Side-chain replacements in a minibinder against PilM

The target was the bacterial type IV pilus assembly protein PilM: MKKTKAIKFKESVGIDIGSHSVKVVHLKRLHEGFKLLNYEIRPTIPIDVEYVPSDLRPDRFAPVIVEILKTLHINPKKIQHLVTSVGGDNTSIKQIKTIFLPDDELESALFFEAKKHIPISGTDMVLDYQVISVEEKTNNMNILLAATSKELLNEHTNILTTAGLTPNIVDIDSLAVANSFILNAFVEEGVYILLNLGAHRTNMVIWGPEAKFFARDIPYGGYNFTRDIMRKRQMEWQEAENYKMEWGLLDDPSRAGTQTISMLDISEKATEDAIVEELRRSLRFYVKEAGNSDFRKVYLMGGTAKLRGLPEYIQEKVNIPTDVFHPFINVEMPEKFEDKKDPQLALAIGLAMRLE

The starting design was an 82-residue minibinder: GYTVKSSPPRQPVRYTFERGGRTYARLRSGREIDMDAPLTPEERAILSRNFIIVPLEDGRLAFFQHMLRALILEWTEEERRR

Folding the sequences together gives this model.
């Protein structure tokens, strides 16, 4: 009889369904590590259309996924291993400590604990957990809880089944962000802060080899930066998007003296300041709950990580080294992809690298 | 449709604990592996199912779970054929 179960698949697909874009990563598993077979990033709406928040609708998202699969030459019925994730308000991850319980009592106790501390809207909570460690002196268990609503899970999987896909694993965004970093970084002692900067939200993860796990969403993202540019520089949406992509937080010297910054715009809180404020608040909370922490580095992921000037701004304001994360260190890159180390793929790569 | 799989995957490590300033992994079999001692090839194979193993500058190893269990879905045969 087998003592250890072998992983049987040779290829994997990770699908990141973001509000503004879908990202698909196709990997081949090697003896050690992975090889990138292909990838695609595709917007869910045209660049010249102002994005408005929308529900997870199969009629909006499934066609985008179908077109990506055609472009990548992926037969949906032959995918060996498919991983996706859910995130946002109806998901939660929490590390807890509780008294040691035998396995047959543990799940019900954790369900009660999760209901007490995790606000999940909708009908039923779906819970998974992992025992991290046991403290023998105090007889306590350290446990990572992950929860979502059945409503969110069904909405997400309906997009995929409408596209002809059946995912094997539904991860949580914050776990996939952490896994992408862990699998692709040179990790040292200390605590890392990971910011996955999306269109409407920034997922913040605090992680370290011996650190308490923490994650939350910040309700600011690329949309907010574009709206700031529209107000500050009196641009329409498409022009502001183009400006954001080219200049980020910087001033275009060719526009000097031709732009008016209104006194109202000067008085409003900039999105970068709002993000820094939420980050500082979360770091203070983390230190209160977990004790003194050596915050080693901030890493920016997601499409808005490409915003010029943002790493420098955050570093100045929080006094923690801040860089853009390039998620391909442990992924073999054929020469045709050498210039495609895009931080927007960080979550999808973490999903595709998930073995079980 | 689908169900969320209730039976866990077969990760061999149940949890870690500290004793005498050293870190141990307790396997589901009840066996213990000293994670701070040099690992045999067999011990490393077992631990790598649960952990990414990272050498630190001082020669110690850091262990962290890269394979947190999330929702594992079991689809009906009809749904898989779609």
């Amino acid at each position: 009889m087998k003592k250890t179960k072998a992983i049987k698949f040779k290829e994997s697909v990770g699908i990141d369904i973001g509000s503004h874009s879908v990202k698909v990563v196709h990997l081949k598993r090697l003896h050690e590590g992975f090889k990138l077979l292909n990838y695609e990033i595709r917007p869910t709406i045209p660049i010249d259309v102002e994005y408005v928040p929308s529900d997870l609708r199969p009629d909006r998202f499934a066609p985008v996924i179908v077109e990506i699969l055609k472009t990548l030459h992926i037969n949906p019925k032959k995918i060996q291993h498919l991983v996706t994730s859910v995130g946002g308000d109806n998901t939660s991850i929490k590390q807890i400590k509780t008294i040691f319980l035998p396995d047959d009592e543990l799940e019900s106790a954790l369900f009660f604990e999760a209901k007490k501390h995790i606000p999940i809207s909708g009908t039923d909570m779906v819970l998974d957990y992992q025992v991290i460690s046991v403290e023998e002196k105090t007889n306590n268990m350290n446990i990572l809880l992950a929860a979502t609503s059945k409503e969110l899970l069904n909405e997400h999987t309906n997009i995929l089944t409408t596209a002809g896909l059946t995912p094997n694993i539904v991860d949580i965004d914050s776990l996939a962000v952490a896994n992408s970093f862990i699998l692709n970084a040179f990790v040292e002692e200390g605590v890392y802060i990971l910011l996955n900067l999306g269109a409407h939200r920034t997922n913040m993860v605090i992680w370290g080899p011996e650190a308490k796990f923490f994650a939350r969403d910040i309700p600011y993202g690329g949309y907010n930066f574009t709206r700031d540019i529209m107000r500050k520089r009196q641009m329409e949406w498409q022009e502001a998007e183009n400006y954001k992509m080219e200049w980020g937080l910087l001033d275009d010297p060719s526009r000097a003296g031709t732009q008016t910054i209104s006194m109202l715009d000067i008085s409003e809180k900039a999105t970068e300041d709002a993000i820094v404020e939420e980050l500082r608040r979360s770091l203070r909370f983390y230190v209160k709950e977990a004790g003194n922490s050596d915050f080693r580095k901030v890493y920016l992921m997601g499409g808005t990580a490409k915003l010029r000037g943002l790493p420098e701004y955050i570093q100045e304001k929080v006094n923690i080294p801040t860089d853009v994360f390039h998620p391909f260190i442990n992924v073999e890159m054929p020469e045709k992809f050498e210039d495609k180390k895009d931080p927007q793929l960080a979550l999808a790569i973490g999903l595709a690298m998930r073995l079980e | 449709g689908y169900t969320v799989k209730s039976s866990p995957p077969r990760q061999p490590v149940r949890y870690t604990f500290e004793r005498g300033g050293r870190t141990y992994a307790r396997l589901r079999s009840g066996r213990e592996i000293d994670m701070d001692a040099p690992l045999t090839p067999e011990e490393r194979a077992i631990l790598s199912r649960n952990f990414i193993i990272v050498p630190l500058e001082d020669g110690r190893l850091a262990f962290f779970q890269h394979m947190l269990r999330a929702l594992i879905l079991e689809w009906t045969e009809e749904e898989r054929r779609r």

The site took in PilM's strands at Val126 to Val134 and Ile169 to Ile172, along with helical surfaces around Leu153 and from Leu175 to Leu183. The binder paired its second and seventh strands with the target's backbone, and a loop leading into the seventh also lay against the site. All structures and binding effects here were computed, and none was measured.

The first variant combined Y15K and E18L in the binder's second strand, and it ranked far worse than the start. Tyr15 had rested against PilM's Phe100 and Val134, while Glu18 only grazed the target. The model could not place this variant reliably. Putting a charge on a nonpolar patch is a plausible cause, but the two replacements were not tested apart.

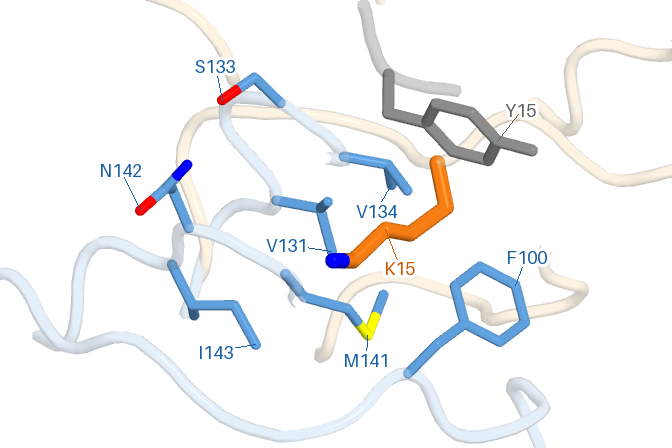
Y15K is laid onto the earlier design's pose, with the old side chain gray, the new one orange and target residues, including Phe100 and Val134, blue. Here and below, any dashes link polar atoms that lie close in one sampled model; the description keeps to bonds found in a majority of the models.

I52H, in the fifth strand, was predicted to bind better and was kept. Histidine lay against the same PilM helix residues as isoleucine, Ile182 and Leu183. Elsewhere, binder Met67 gained contact with target Asn179, and binder Glu57 no longer sat near the like charge of target Glu188, so the benefit may have been indirect.

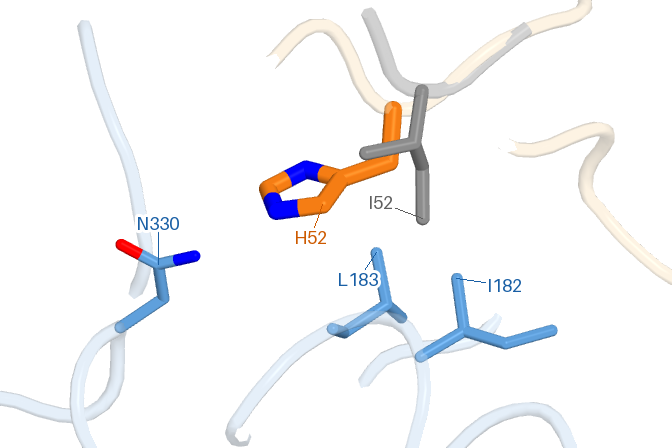
I52H is shown beside target Ile182, Leu183 and Asn330.

H52M ranked worse than the best design so far, so histidine stayed. Methionine still touched PilM's Ile182 and Leu183, but binder Met67 lost its new contact and binder Ala70 lost a backbone hydrogen bond to target Asp128. Histidine may have seated the binder's loop better than either nonpolar alternative did.

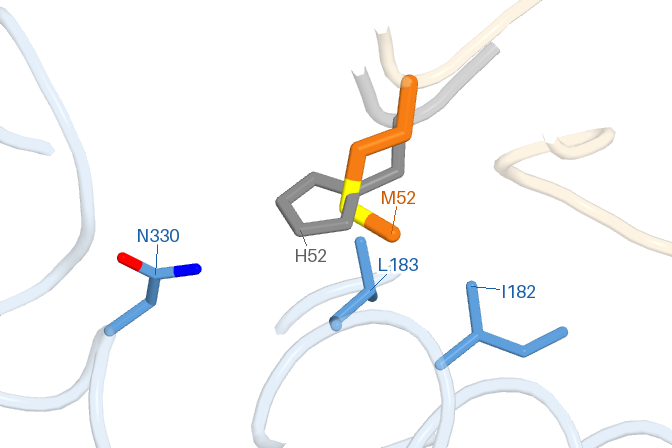
H52M is shown beside target Ile182, Leu183 and Asn330.

L71F, in the seventh strand, was expected to help and was carried forward. Leucine had touched PilM's Val126, Leu153 and Val170. Phenylalanine kept the backbone pairing with Val170 and spread across target Val126 to Asp128, Ala146 to Thr148, and Ile172, suggesting that the broad ring filled this pocket more completely.

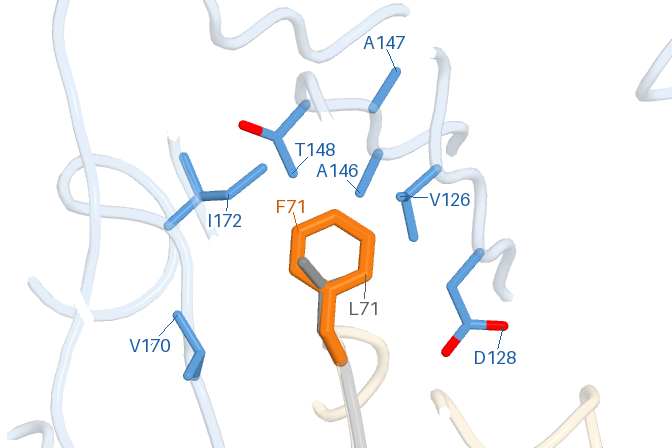
L71F appears among target Val126, Ala146, Thr148, Val170 and Ile172.

The loop replacement M67S was predicted to weaken binding and was dropped. Methionine had nestled against PilM's Leu175, Asn179 and Phe213, whereas serine hydrogen-bonded to the backbone of target Glu356. Binder His66 and Leu68 also lost their backbone bonds to target Gln130. A nonpolar anchor here probably held the loop in position.

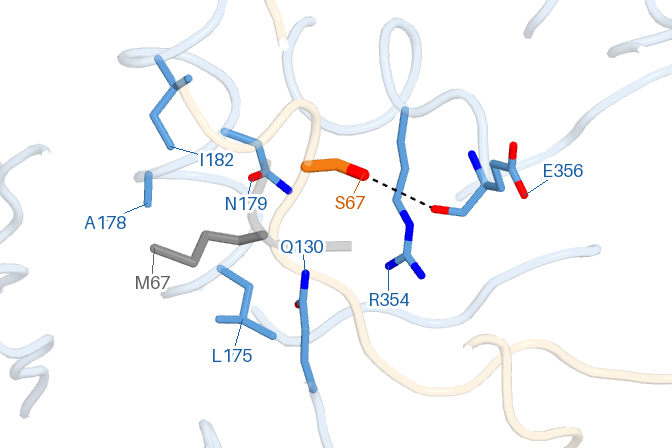
M67S is drawn with target Gln130, Leu175, Asn179 and Glu356.

With F71A and R81L together, the design was far less likely to bind, by the model. Alanine preserved the strand pairing with PilM's Val170 but gave up the ring's packing. In the binder's second helix, position 81 lost a backbone hydrogen bond to target Lys77. The emptied pocket seems the likelier cause, though neither replacement was isolated, and neither was kept.

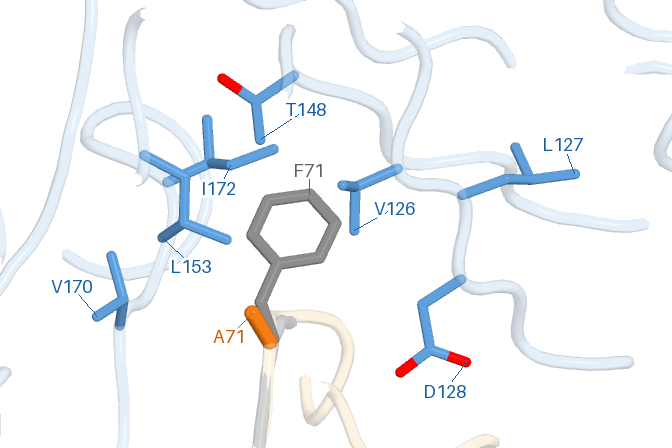
F71A appears among target Val126, Thr148, Leu153 and Val170.

Q11P and L68R, both in loops, were predicted to bind worse as a pair and were set aside. Position 11 lost only a glancing contact with PilM's Glu356. Arg68 retained leucine's backbone bonds to target Gln130 and Arg354 and added packing against Gln130. These contacts do not clearly explain the decline.

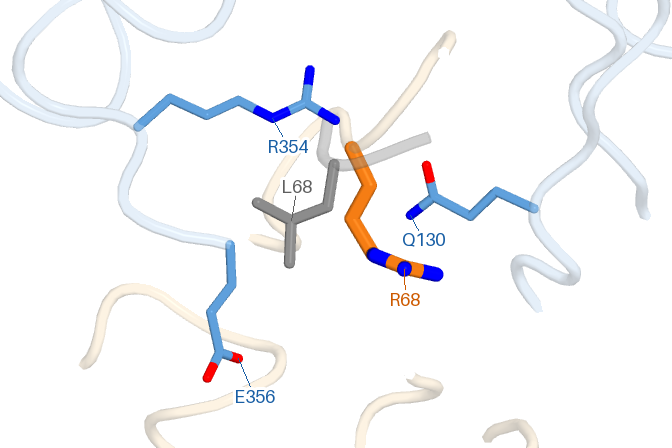
L68R is shown near target Gln130, Arg354 and Glu356.

F64Y, in the sixth strand, ranked about the same, and phenylalanine stayed. Both rings lay against PilM's Val187, Trp207 and Pro209. The tyrosine added a hydrogen bond to the Val187 backbone, which may only have repaid the cost of taking its hydroxyl out of water.

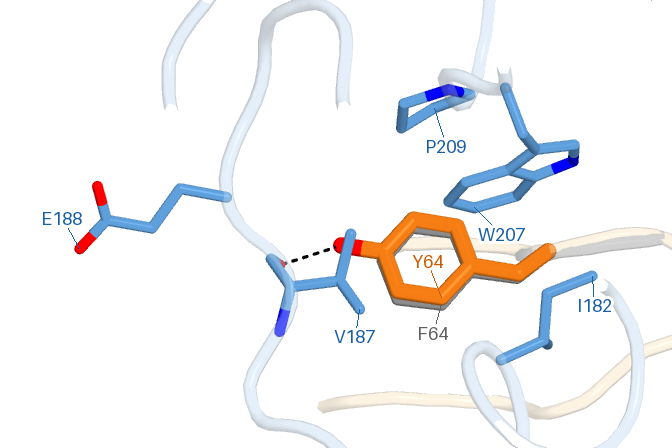
F64Y is drawn with target Val187, Trp207 and Pro209.

At the next position, Q65D was expected to hurt and was not kept. Both side chains only brushed PilM around Gln130 and Ile132, but with aspartate, binder His66 and Met67 lost their backbone bonds to target Gln130 and Asn179, respectively. The shorter, charged side chain may have unsettled the adjoining loop.

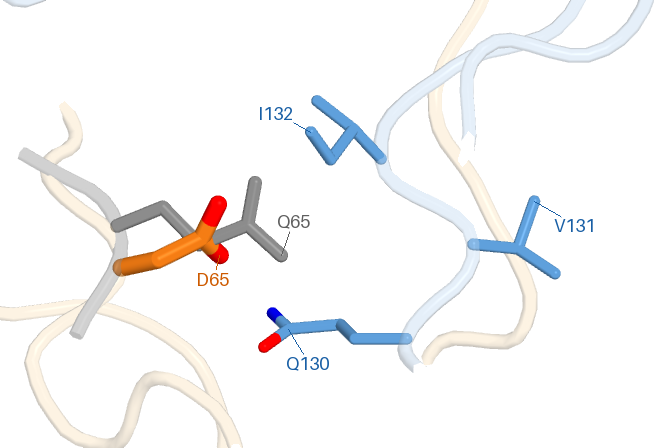
Q65D is shown beside target Gln130, Val131 and Ile132.

L73F, in the seventh strand, ranked worse, so leucine remained. The ring kept contact with PilM's Val170 and reached Thr157, but the backbone pairing with target Asn168 disappeared, as did the contact between binder Phe71 and target Ala146. Extra bulk here probably pushed the strand out of position.

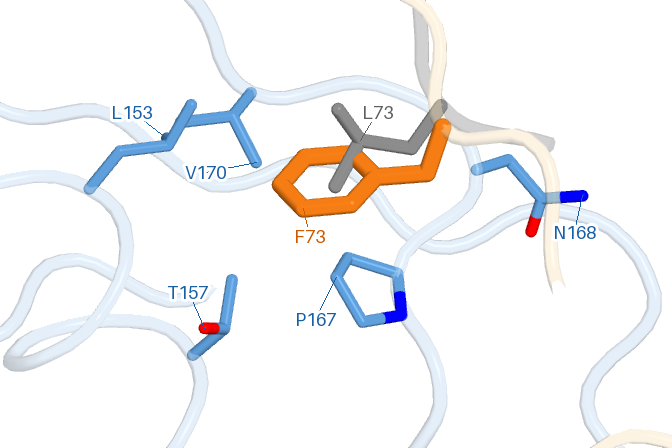
L73F appears with target Thr157, Asn168 and Val170.

A variant carrying R19Q and A70L was predicted to bind worse and was dropped. In the second strand, glutamine gave up arginine's salt bridge to PilM's Glu136. In the loop, leucine traded alanine's contact with target Asp171 for Asp128, Ala146 and Leu175. Either the lost charge or crowding in the loop could have been responsible.

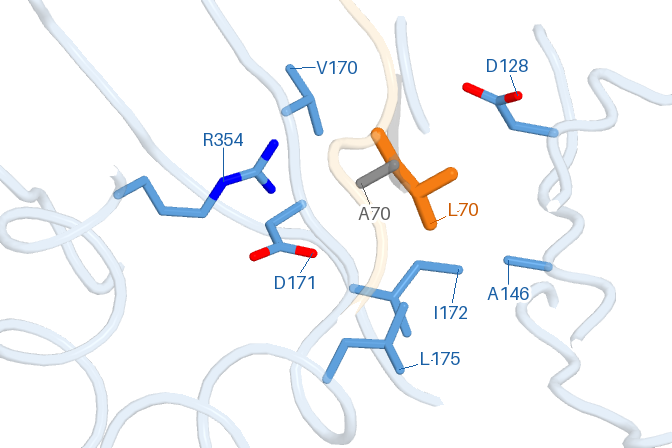
A70L is drawn with target Asp128, Ala146, Asp171 and Leu175.

The loop replacements H66L and R69A together ranked far better, giving a new best design so far. Leu66 kept histidine's backbone bond to PilM's Gln130 and its contact with Leu183. Ala69 still touched target Tyr129 but shed arginine's other contacts, including a salt bridge to Asp128. Binder Ser7 now hydrogen-bonded to that aspartate, and binder Pro8 settled against Tyr129. Removing the long arginine may have made room for this segment, while leucine may have better suited the nonpolar Leu183. The credit belongs to the pair.

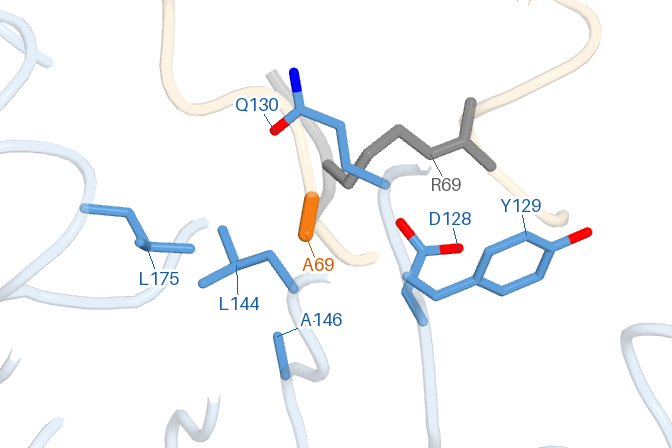
R69A is shown beside target Asp128, Tyr129 and Gln130.

R14H, in the second strand, left predicted binding essentially unchanged and was not adopted. A salt bridge with PilM's Asp103 became a hydrogen bond, so a polar partner was apparently enough there.

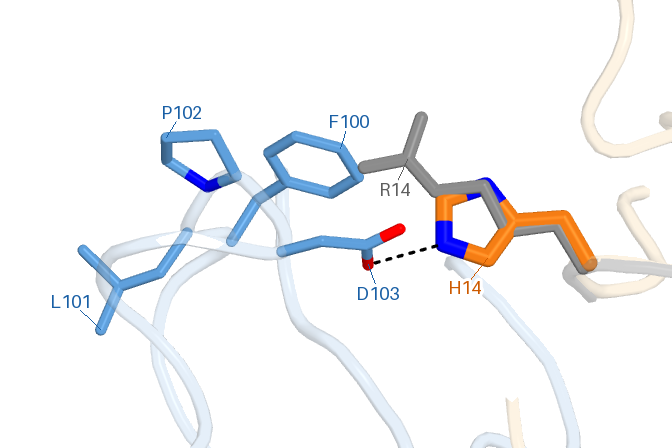
R14H appears near target Phe100, Pro102 and Asp103.

R19K ranked level with the best design so far, which kept its arginine. Lysine preserved the charge but made no lasting contact with PilM, suggesting that the salt bridge to target Glu136 contributed little.

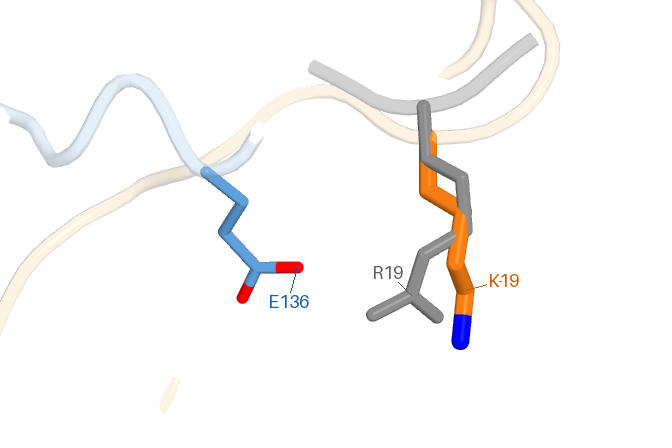
R19K is drawn with target Glu136.

With M67P, the design was about as likely to bind, by the model, and methionine stayed. Proline kept the backbone bond to PilM's Asn179 and the contact with Leu175, and it reached Ile182 instead of Phe213. Unlike serine, it still offered this helix a nonpolar surface, which may explain the tolerance.

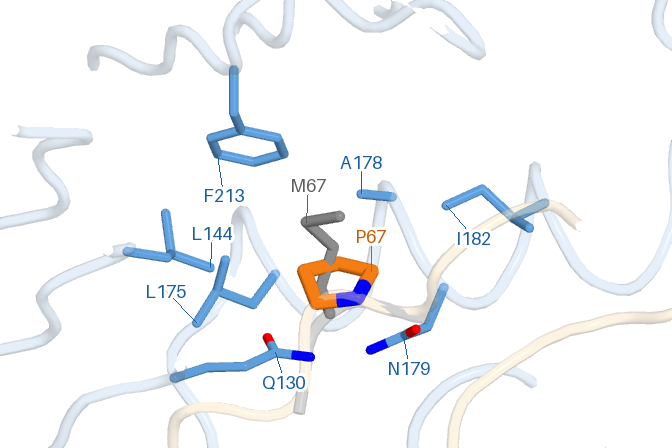
M67P is shown among target Leu175, Asn179, Ile182 and Phe213.

R80H, in the second helix, was expected neither to help nor to hurt and was left out. Both side chains merely skimmed PilM's Thr166, consistent with a peripheral position.

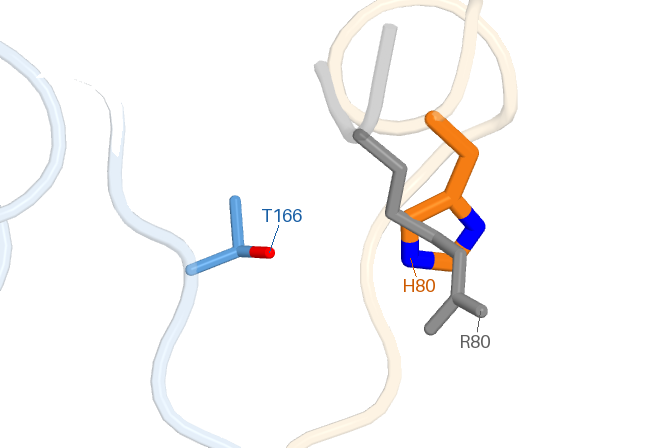
R80H appears beside target Thr166.

R26L, in the third strand, made no appreciable difference to the ranking and was not retained. Arginine had only a marginal contact with PilM's Glu136 and leucine had no consistent partner, so there was probably little to lose.

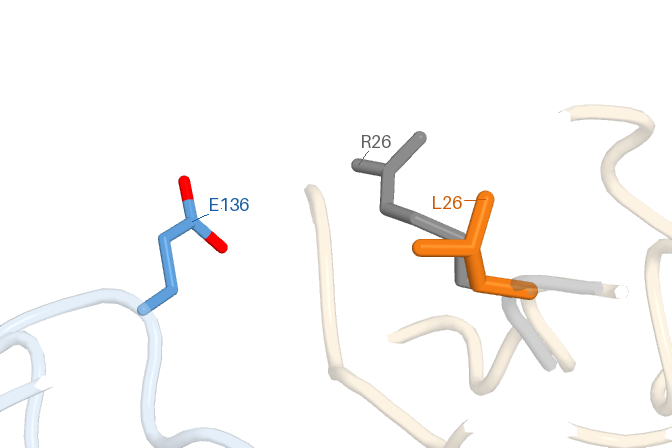
R26L is shown with target Glu136.

The best design overall carried I52H, H66L, R69A and L71F. It ranked far better than the start, with a confidently predicted interface. Its sequence was: GYTVKSSPPRQPVRYTFERGGRTYARLRSGREIDMDAPLTPEERAILSRNFHIVPLEDGRLAFFQLMLAAFILEWTEEERRR

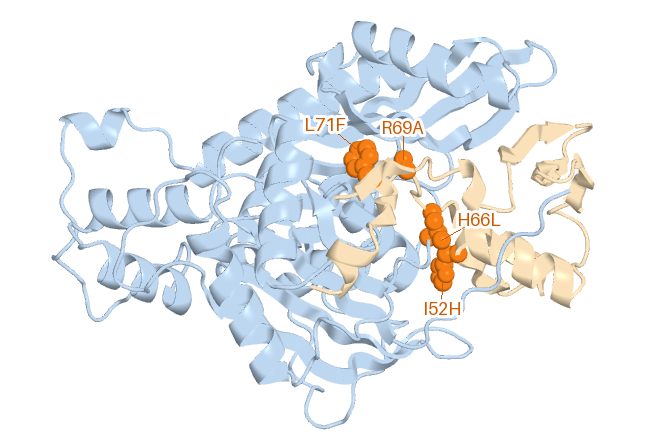
The final complex has PilM in pale blue and the binder in pale orange, with side chains that differ from the start as orange spheres.

For a PilM binder, the predictions favored backbone pairing through binder Thr16, Phe71 and Leu73, with a large aromatic side chain in the pocket at 71 and leucine rather than a ring at 73. They preferred histidine at 52, a nonpolar anchor such as methionine or proline at 67, and leucine at 66 together with alanine at 69. Either phenylalanine or tyrosine suited 64. Binder Tyr15 and Trp75 also covered target surface, although the former was never replaced alone and the latter was never varied.

The binder's arginines at 14, 19, 26 and 80 each tolerated the single replacement tried. What the predictions argued against was serine at 67, aspartate at 65 and extra bulk at 73, each of which cost backbone hydrogen bonds to PilM. With less certainty, since these came in pairs, they also disfavored losing the rings at 15 and 71, arginine at 68 and leucine at 70.